# Shaping a nanobody against phosphoglycerate mutase

How can a few nanobody loops grip a largely helical surface where greasy and charged side chains lie close together? Covering the first sheds water, but covering the second is costly without a polar partner. The target is the 2,3-diphosphoglycerate-dependent phosphoglycerate mutase of Actinomycetota.

Target sequence: MSLPVENSIVLIRHGETEWSRSGQHTGTTDLPLLPEGEACARRAGDLLQEMNFVAAYSSPMLRARHTAELAGLTDVRIAPELREWDYGGYEGLTTPQIRELTGDPTWEIFKDGTVPGKTPGESVWDVAARVSHVLAEVTPMLDEGNVALVAHGHSLRILTSVFLQMSPRFGMRLLLAPGAVSMLGFHHGQPAIQVWNRQTYAD

Starting nanobody: EVQLVESGGGLVQPGGSLRLSCVGSGRSLSLNVMGWYRQAPGQEPEFLARILFASLTDYADSVKGRFTISRDLAKSTVYLQMDYLKPEDTAVYYCNAELGRRRPDAWGQGTQVTVSS

Computed backbone of the complex, before any changes:
């Protein structure tokens, strides 16, 4: 017996970039997709076939907008609130580099946050607050159809934590690959993950 | 049309307590950030506390430990419990809802709190 099919908030993490490949924190730096990232975005679009979308939103960053286009989404609206976590002074660094820099071998972005740099950086609560604005707008639309959100690894993990009414730090437990598709919705009136981190591979 | 109505203000002696309430109407606010601010005459508005859902809370350092924000989602009500009140807490207290993208916040009309001997 299958569960009833309800409409979903469909999450798409943008395809691979040079810095997602190297593990560099990419917040405000506006990098393009790699060729492999473009291919992955097109395959993510295959997972969206047959779905009725009543709205689609993208982060303003090039990598997200391009992923949305390649996935075949139309009439895509820009939502600045879906932008990646502002890493401040950690922009462009990998986790090992930050651990070396801080002298803390257990440093972790969800636990320890950011410091100011060329940009101020954000707390995990700052990200949670702004993505909650998107959730408040799109959740009522699920009465009419599916909604697509194209964005970033950390921002979508935090958005998911907020949707589940969990601490934003719960996002630490939610791994999300470039190009992956996830689906959030309701089960017995409770917010739930319906699909998480679904990936596609080249034939 | 979102409307917010504060209540529970009044006159209290130093060291006393008050509990403010903010009832929201017009639409469900269960997914919205709700908060409390205050403004004394001649001063800038001051953030005090905000809450998402029933328990995700953030406080200004100036009130942490003395003030507690909470909410009852079923009653569409947000509360501010204020303990160990001081004369400098005298202000008009405002309830706030962050309504999201490209929408101005909703604000209540305010409730006066006066702390004096």

All structures here are models, and every effect on binding is a computed judgment, never a measurement. Residues are numbered sequentially along each chain, not by an antibody scheme. Changes are always in the binder and are made to the parent sequence, the best so far. The starting nanobody has no reliable modelled placement on the target.

## 1. D58W

What does a large aromatic ring do in place of an aspartate in CDR2? It is predicted to impair binding. Neither version docks convincingly, so contacts cannot say why, and the parent sequence stays.

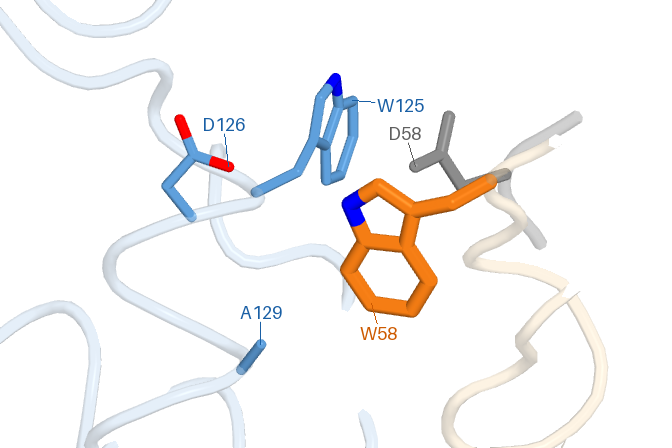
D58W near target W125, D126 and A129, with the old side chain gray, the new one orange and target residues blue. Each close-up shows one of several predicted models, with close polar atoms joined by dashes; the text follows the consensus of the predictions, so the two can differ.

## 2. V33I + L52I + L56N

Suppose CDR1 gains a methyl group while one CDR2 leucine is reshaped and another turns polar? Predicted binding is reduced. With the placement still uncertain, no single change can be blamed, and all three are dropped.

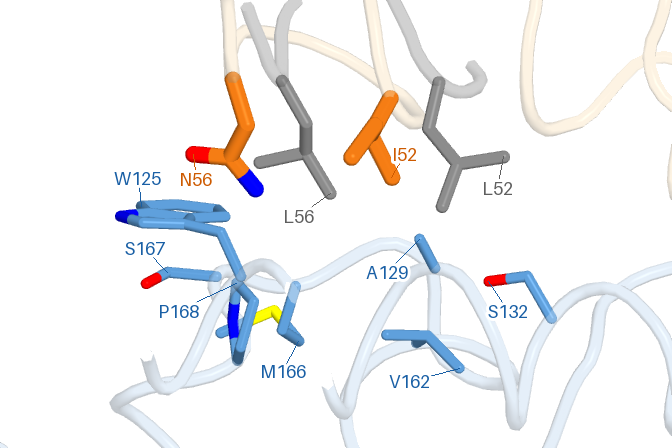
L52I and L56N near target W125, V162, M166 and P168.

## 3. F53G

What follows from removing a CDR2 phenyl ring? Predicted affinity increases, and F53G enters the parent sequence. The nanobody now settles into a defined position, although its G53 makes no lasting contact. Less bulk or a freer backbone may let the loop fit.

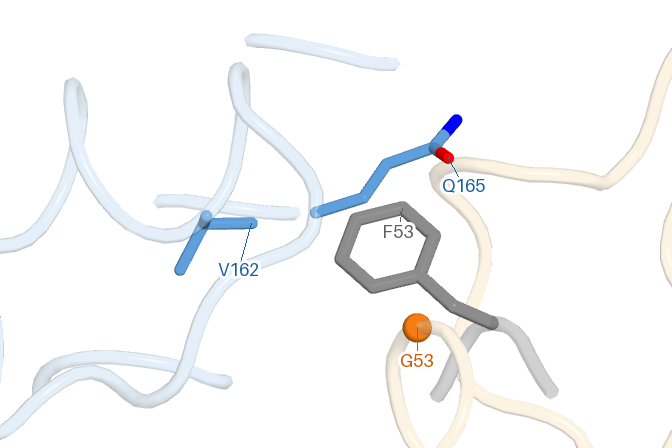
F53G near target V162 and Q165.

## 4. L31V + E98K

How does a shorter CDR1 side chain fare alongside a charge reversal in CDR3? The pair is expected to hurt and is discarded. Binder L31 lay against target L135 and T139, while binder E98 hydrogen-bonded to target H133. The variant has no dependable placement. Valine may fall short, or lysine may suit the histidine poorly.

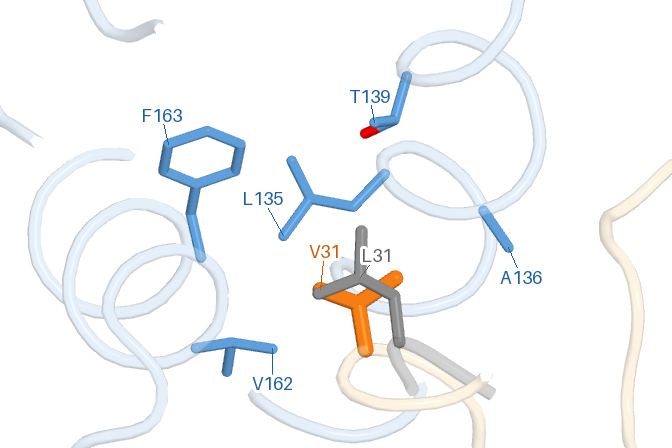
L31V near target L135, T139 and F163.

## 5. S28D

Does a negative charge matter at this CDR1 position? Predicted binding is essentially unchanged. Neither serine nor aspartate engages the target consistently, which probably explains the indifference. The parent sequence keeps serine.

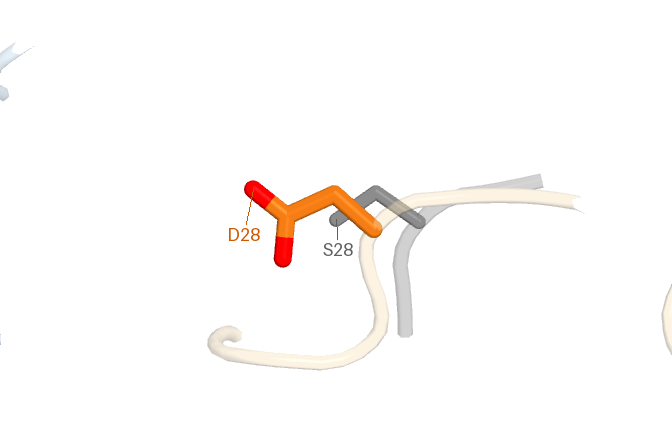
S28D, with no target residue near enough to draw.

## 6. L52S + R101H

What if serine replaces a CDR2 leucine and histidine a CDR3 arginine? Predicted affinity decreases sharply, and neither change is kept. Binder L52 covered target W125, A128, S132 and V162. Binder R101 formed salt bridges with target E81 and E137 and a hydrogen bond to the I78 backbone.

The variant no longer docks reliably. Serine offers little nonpolar surface, and histidine is shorter than arginine and mostly neutral, so either loss could matter.

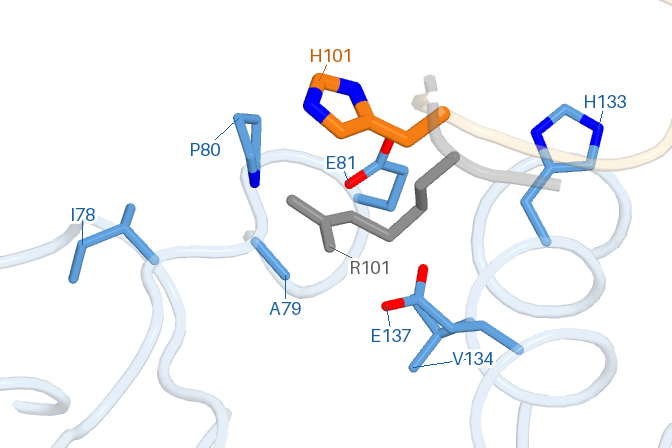
R101H, laid onto the earlier design's pose, near target I78, E81, H133 and E137.

## 7. V33I + A54L

What comes of enlarging two nonpolar side chains, in CDR1 and CDR2? This is predicted to improve binding, and both join the parent sequence. The contacts leave the gain unexplained. Binder I33 meets target A129 as valine did, position 54 still has no steady partner, and binder R101 even loses its bond to the target's I78 backbone.

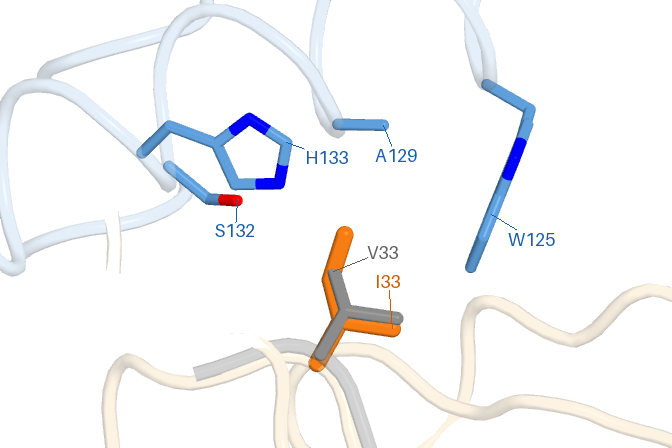
V33I near target W125, A129, S132 and H133.

## 8. G100P

How does CDR3 respond to a rigid proline in place of glycine? The change is predicted to be harmful and is left behind. Glycine only grazed target H133, whereas proline rests on A136 and E137. However, binder R101 loses contact with target H133 and V134, and binder L31 trades target F163 for L135. The rearrangement may cost more than the new contacts return.

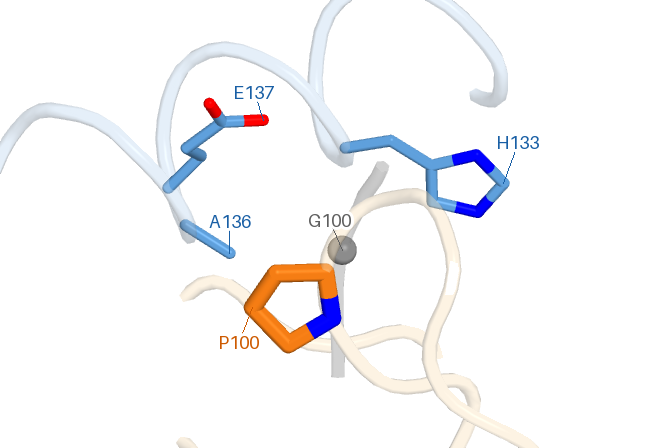
G100P near target H133, A136 and E137.

## 9. G53F

What happens when phenylalanine returns to position 53? Predicted binding is improved, and the ring is carried forward. The nanobody shifts, and where glycine had no steady contact, F53 nestles against target S132, L135, A136, T139, V162 and F163. Its backbone also hydrogen-bonds to target Q165.

This mostly hydrophobic patch suits a phenyl ring. Why, then, was removing it favorable in design 3? The binder has since acquired I33 and L54, and one or both presumably help it adopt a position that accommodates the ring.

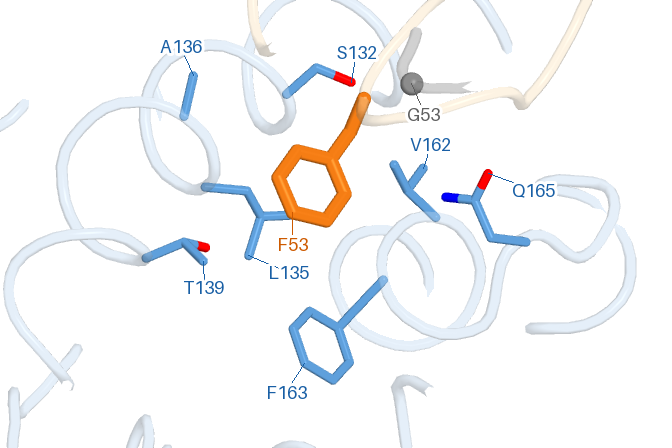
G53F, with the old binder laid onto the new pose, near target L135, A136, T139, V162 and F163.

## 10. S55G

What does a small CDR2 serine contribute? Replacing it with glycine is predicted to impair binding severely, so serine stays. The backbones of binder residues 53, 55 and 56 all lose hydrogen bonds to target Q165, while only L54 gains one. Glycine has the same backbone bonding groups, so the likely cause is a looser or reshaped loop.

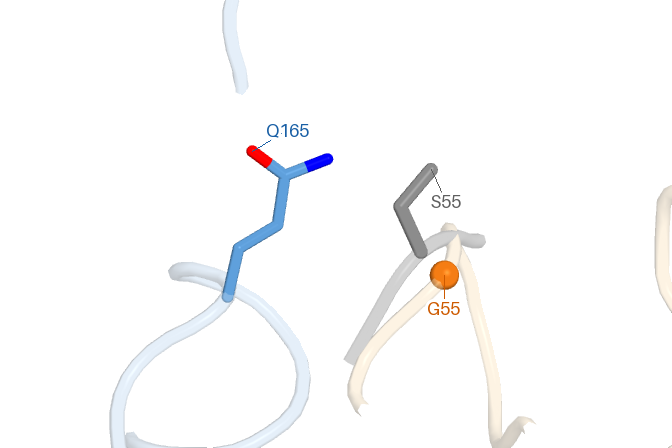
S55G beside target Q165.

## 11. L54R + G100P

What if proline at 100 comes with an arginine in CDR2? The pair is predicted to be harmless but no better, and is not adopted. Binder R54 leans on target Q165 as leucine did, and P100 now sits against target H133. Binder R50 gains a salt bridge with target D126, while binder I33 loses target A129 and S132. Gains and losses may cancel, and neither change can be judged alone.

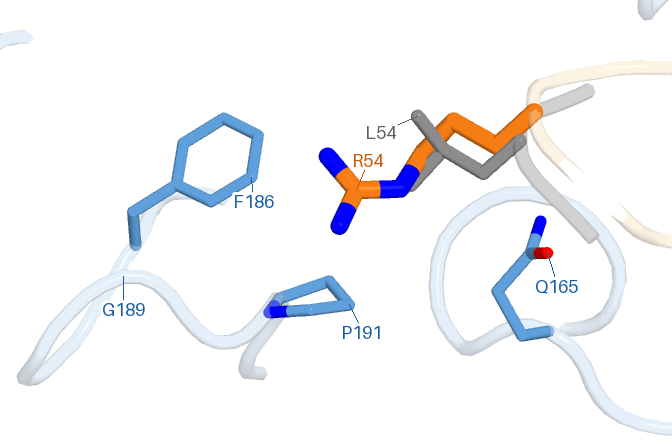
L54R near target Q165, F186 and P191.

## 12. F53W + S55N + D58T

How does CDR2 take a bigger ring, an amide and a lost charge together? Predicted binding is greatly reduced, and the parent sequence stands. Binder F53 occupied the hydrophobic patch, S55 bonded to target Q165, and D58 touched target W125. No trustworthy placement remains. Tryptophan may crowd the patch, but the other changes could also be responsible.

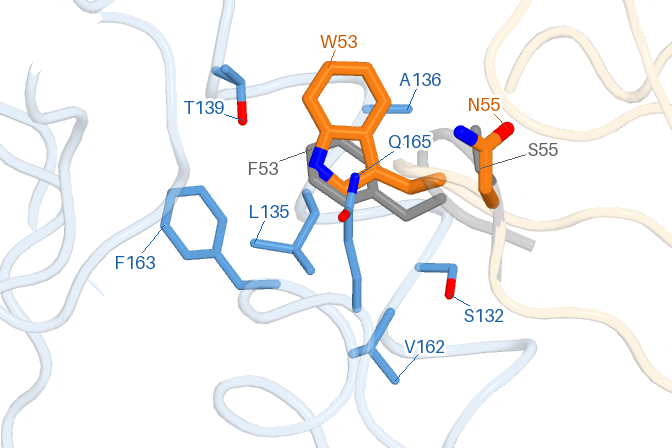
F53W and S55N near target L135, V162, F163 and Q165.

## 13. R50V + F53H

What about a smaller, polar ring at 53, with valine at 50? This is expected to hurt badly and is set aside. Binder R50 only brushed target W125 and A129, whereas F53 made extensive contact. The variant fails to dock convincingly, plausibly because histidine suits a greasy patch poorly, though R50V may contribute.

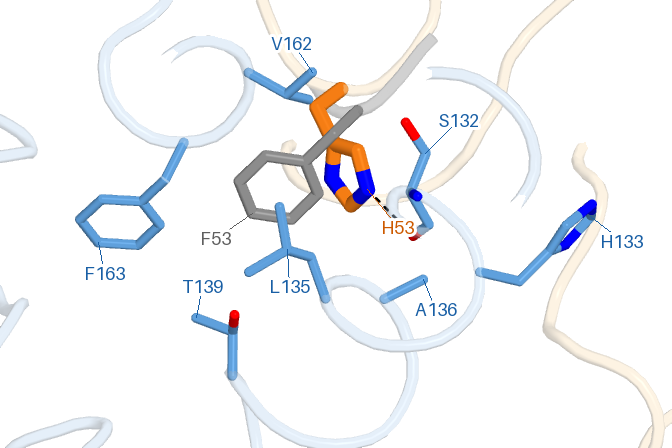
F53H near target L135, A136, V162 and F163.

## 14. I33N + D58E + R102G

What results from an amide in CDR1, a longer acid in CDR2 and a glycine in CDR3? The combination is predicted to be helpful and becomes the parent sequence. Binder I33 lay against target A129, S132 and H133, while N33 instead hydrogen-bonds to the A129 backbone. Binder E58 keeps the contact with target W125, and position 102 has no steady partner before or after.

Elsewhere, binder L31 gains target T139 and binder L56 gains target P168, although the backbone bonds from binder F53 and S55 to target Q165 disappear. The new asparagine bond may help, but the credit cannot be divided.

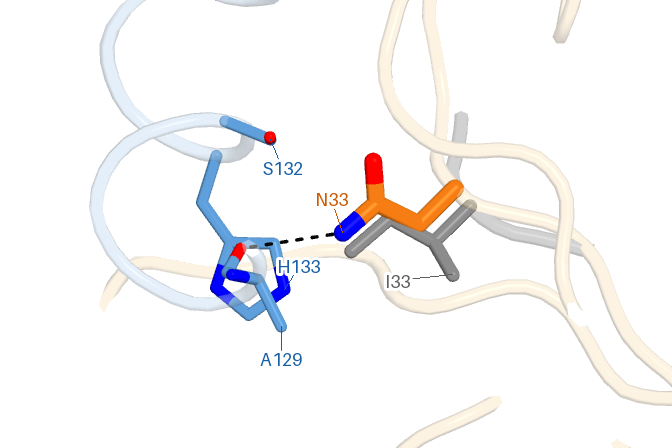
I33N near target A129, S132 and H133.

## 15. L31Q + N33H + L54V

Suppose CDR1 takes a glutamine and a histidine while a CDR2 leucine shortens? Predicted affinity decreases steeply, and none of these is retained. Binder L31 rested on target A136, T139 and P140, N33 bonded to target A129, and L54 touched target Q165 and P191. The placement becomes uncertain, perhaps because added polarity, bulk and shorter reach disturb all three contacts.

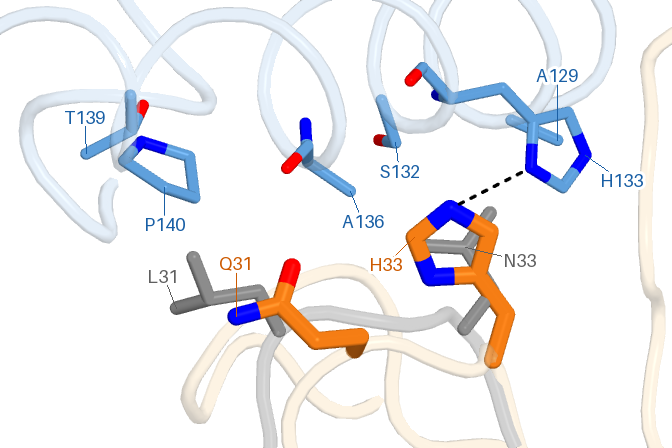
L31Q and N33H near target A129, A136, T139 and P140.

## 16. R101T

How does threonine compare with arginine in CDR3? It is predicted to impair binding, so arginine remains. Binder T101 touches target P80 and hydrogen-bonds to E81, but gives up the salt bridge with target E137. A short, neutral side chain apparently cannot replace that charge pairing.

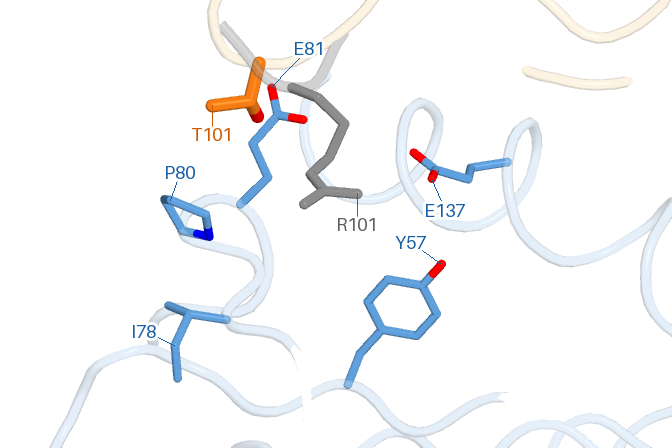
R101T near target P80, E81 and E137.

## What this target wants

Design 14 is the best overall, with a confidently modelled interface and far better predicted binding than the start. It carries V33N + A54L + D58E + R102G.

Final nanobody: EVQLVESGGGLVQPGGSLRLSCVGSGRSLSLNNMGWYRQAPGQEPEFLARILFLSLTEYADSVKGRFTISRDLAKSTVYLQMDYLKPEDTAVYYCNAELGRGRPDAWGQGTQVTVSS

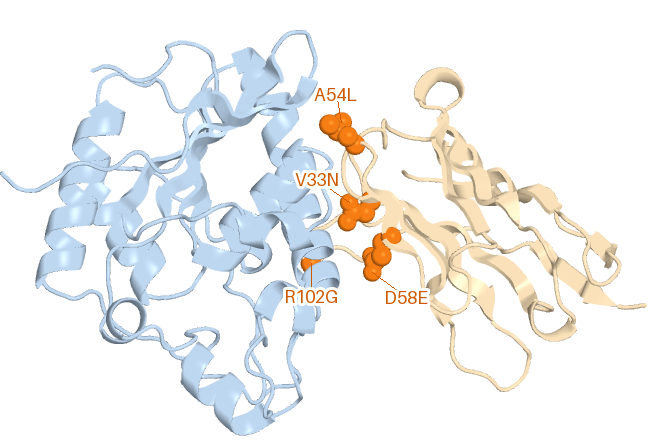
The final complex, with the target pale blue, the binder pale orange and side chains that differ from the start as orange spheres.

The predictions favor a hydrophobic center built from CDR2. In the final setting, binder F53 covers target L135, A136, T139, V162 and F163. Binder leucines surround it, with L52 and L56 on target W125, L54 on P191 and L31 on A136 and P140.

Around this center they favor matched polar groups. Binder S55 hydrogen-bonds to target Q165, N33 to the A129 backbone and E98 to H133, while binder E58 lies against target W125. Binder R101 supplies a long, positive side chain for target E137.

Single changes argue against glycine at binder position 55 and threonine at 101, and, in earlier backgrounds, against tryptophan at 58 and proline at 100. Other rings at 53, and shorter or polar replacements for the leucines, also look unfavorable, though that evidence comes only from combined changes.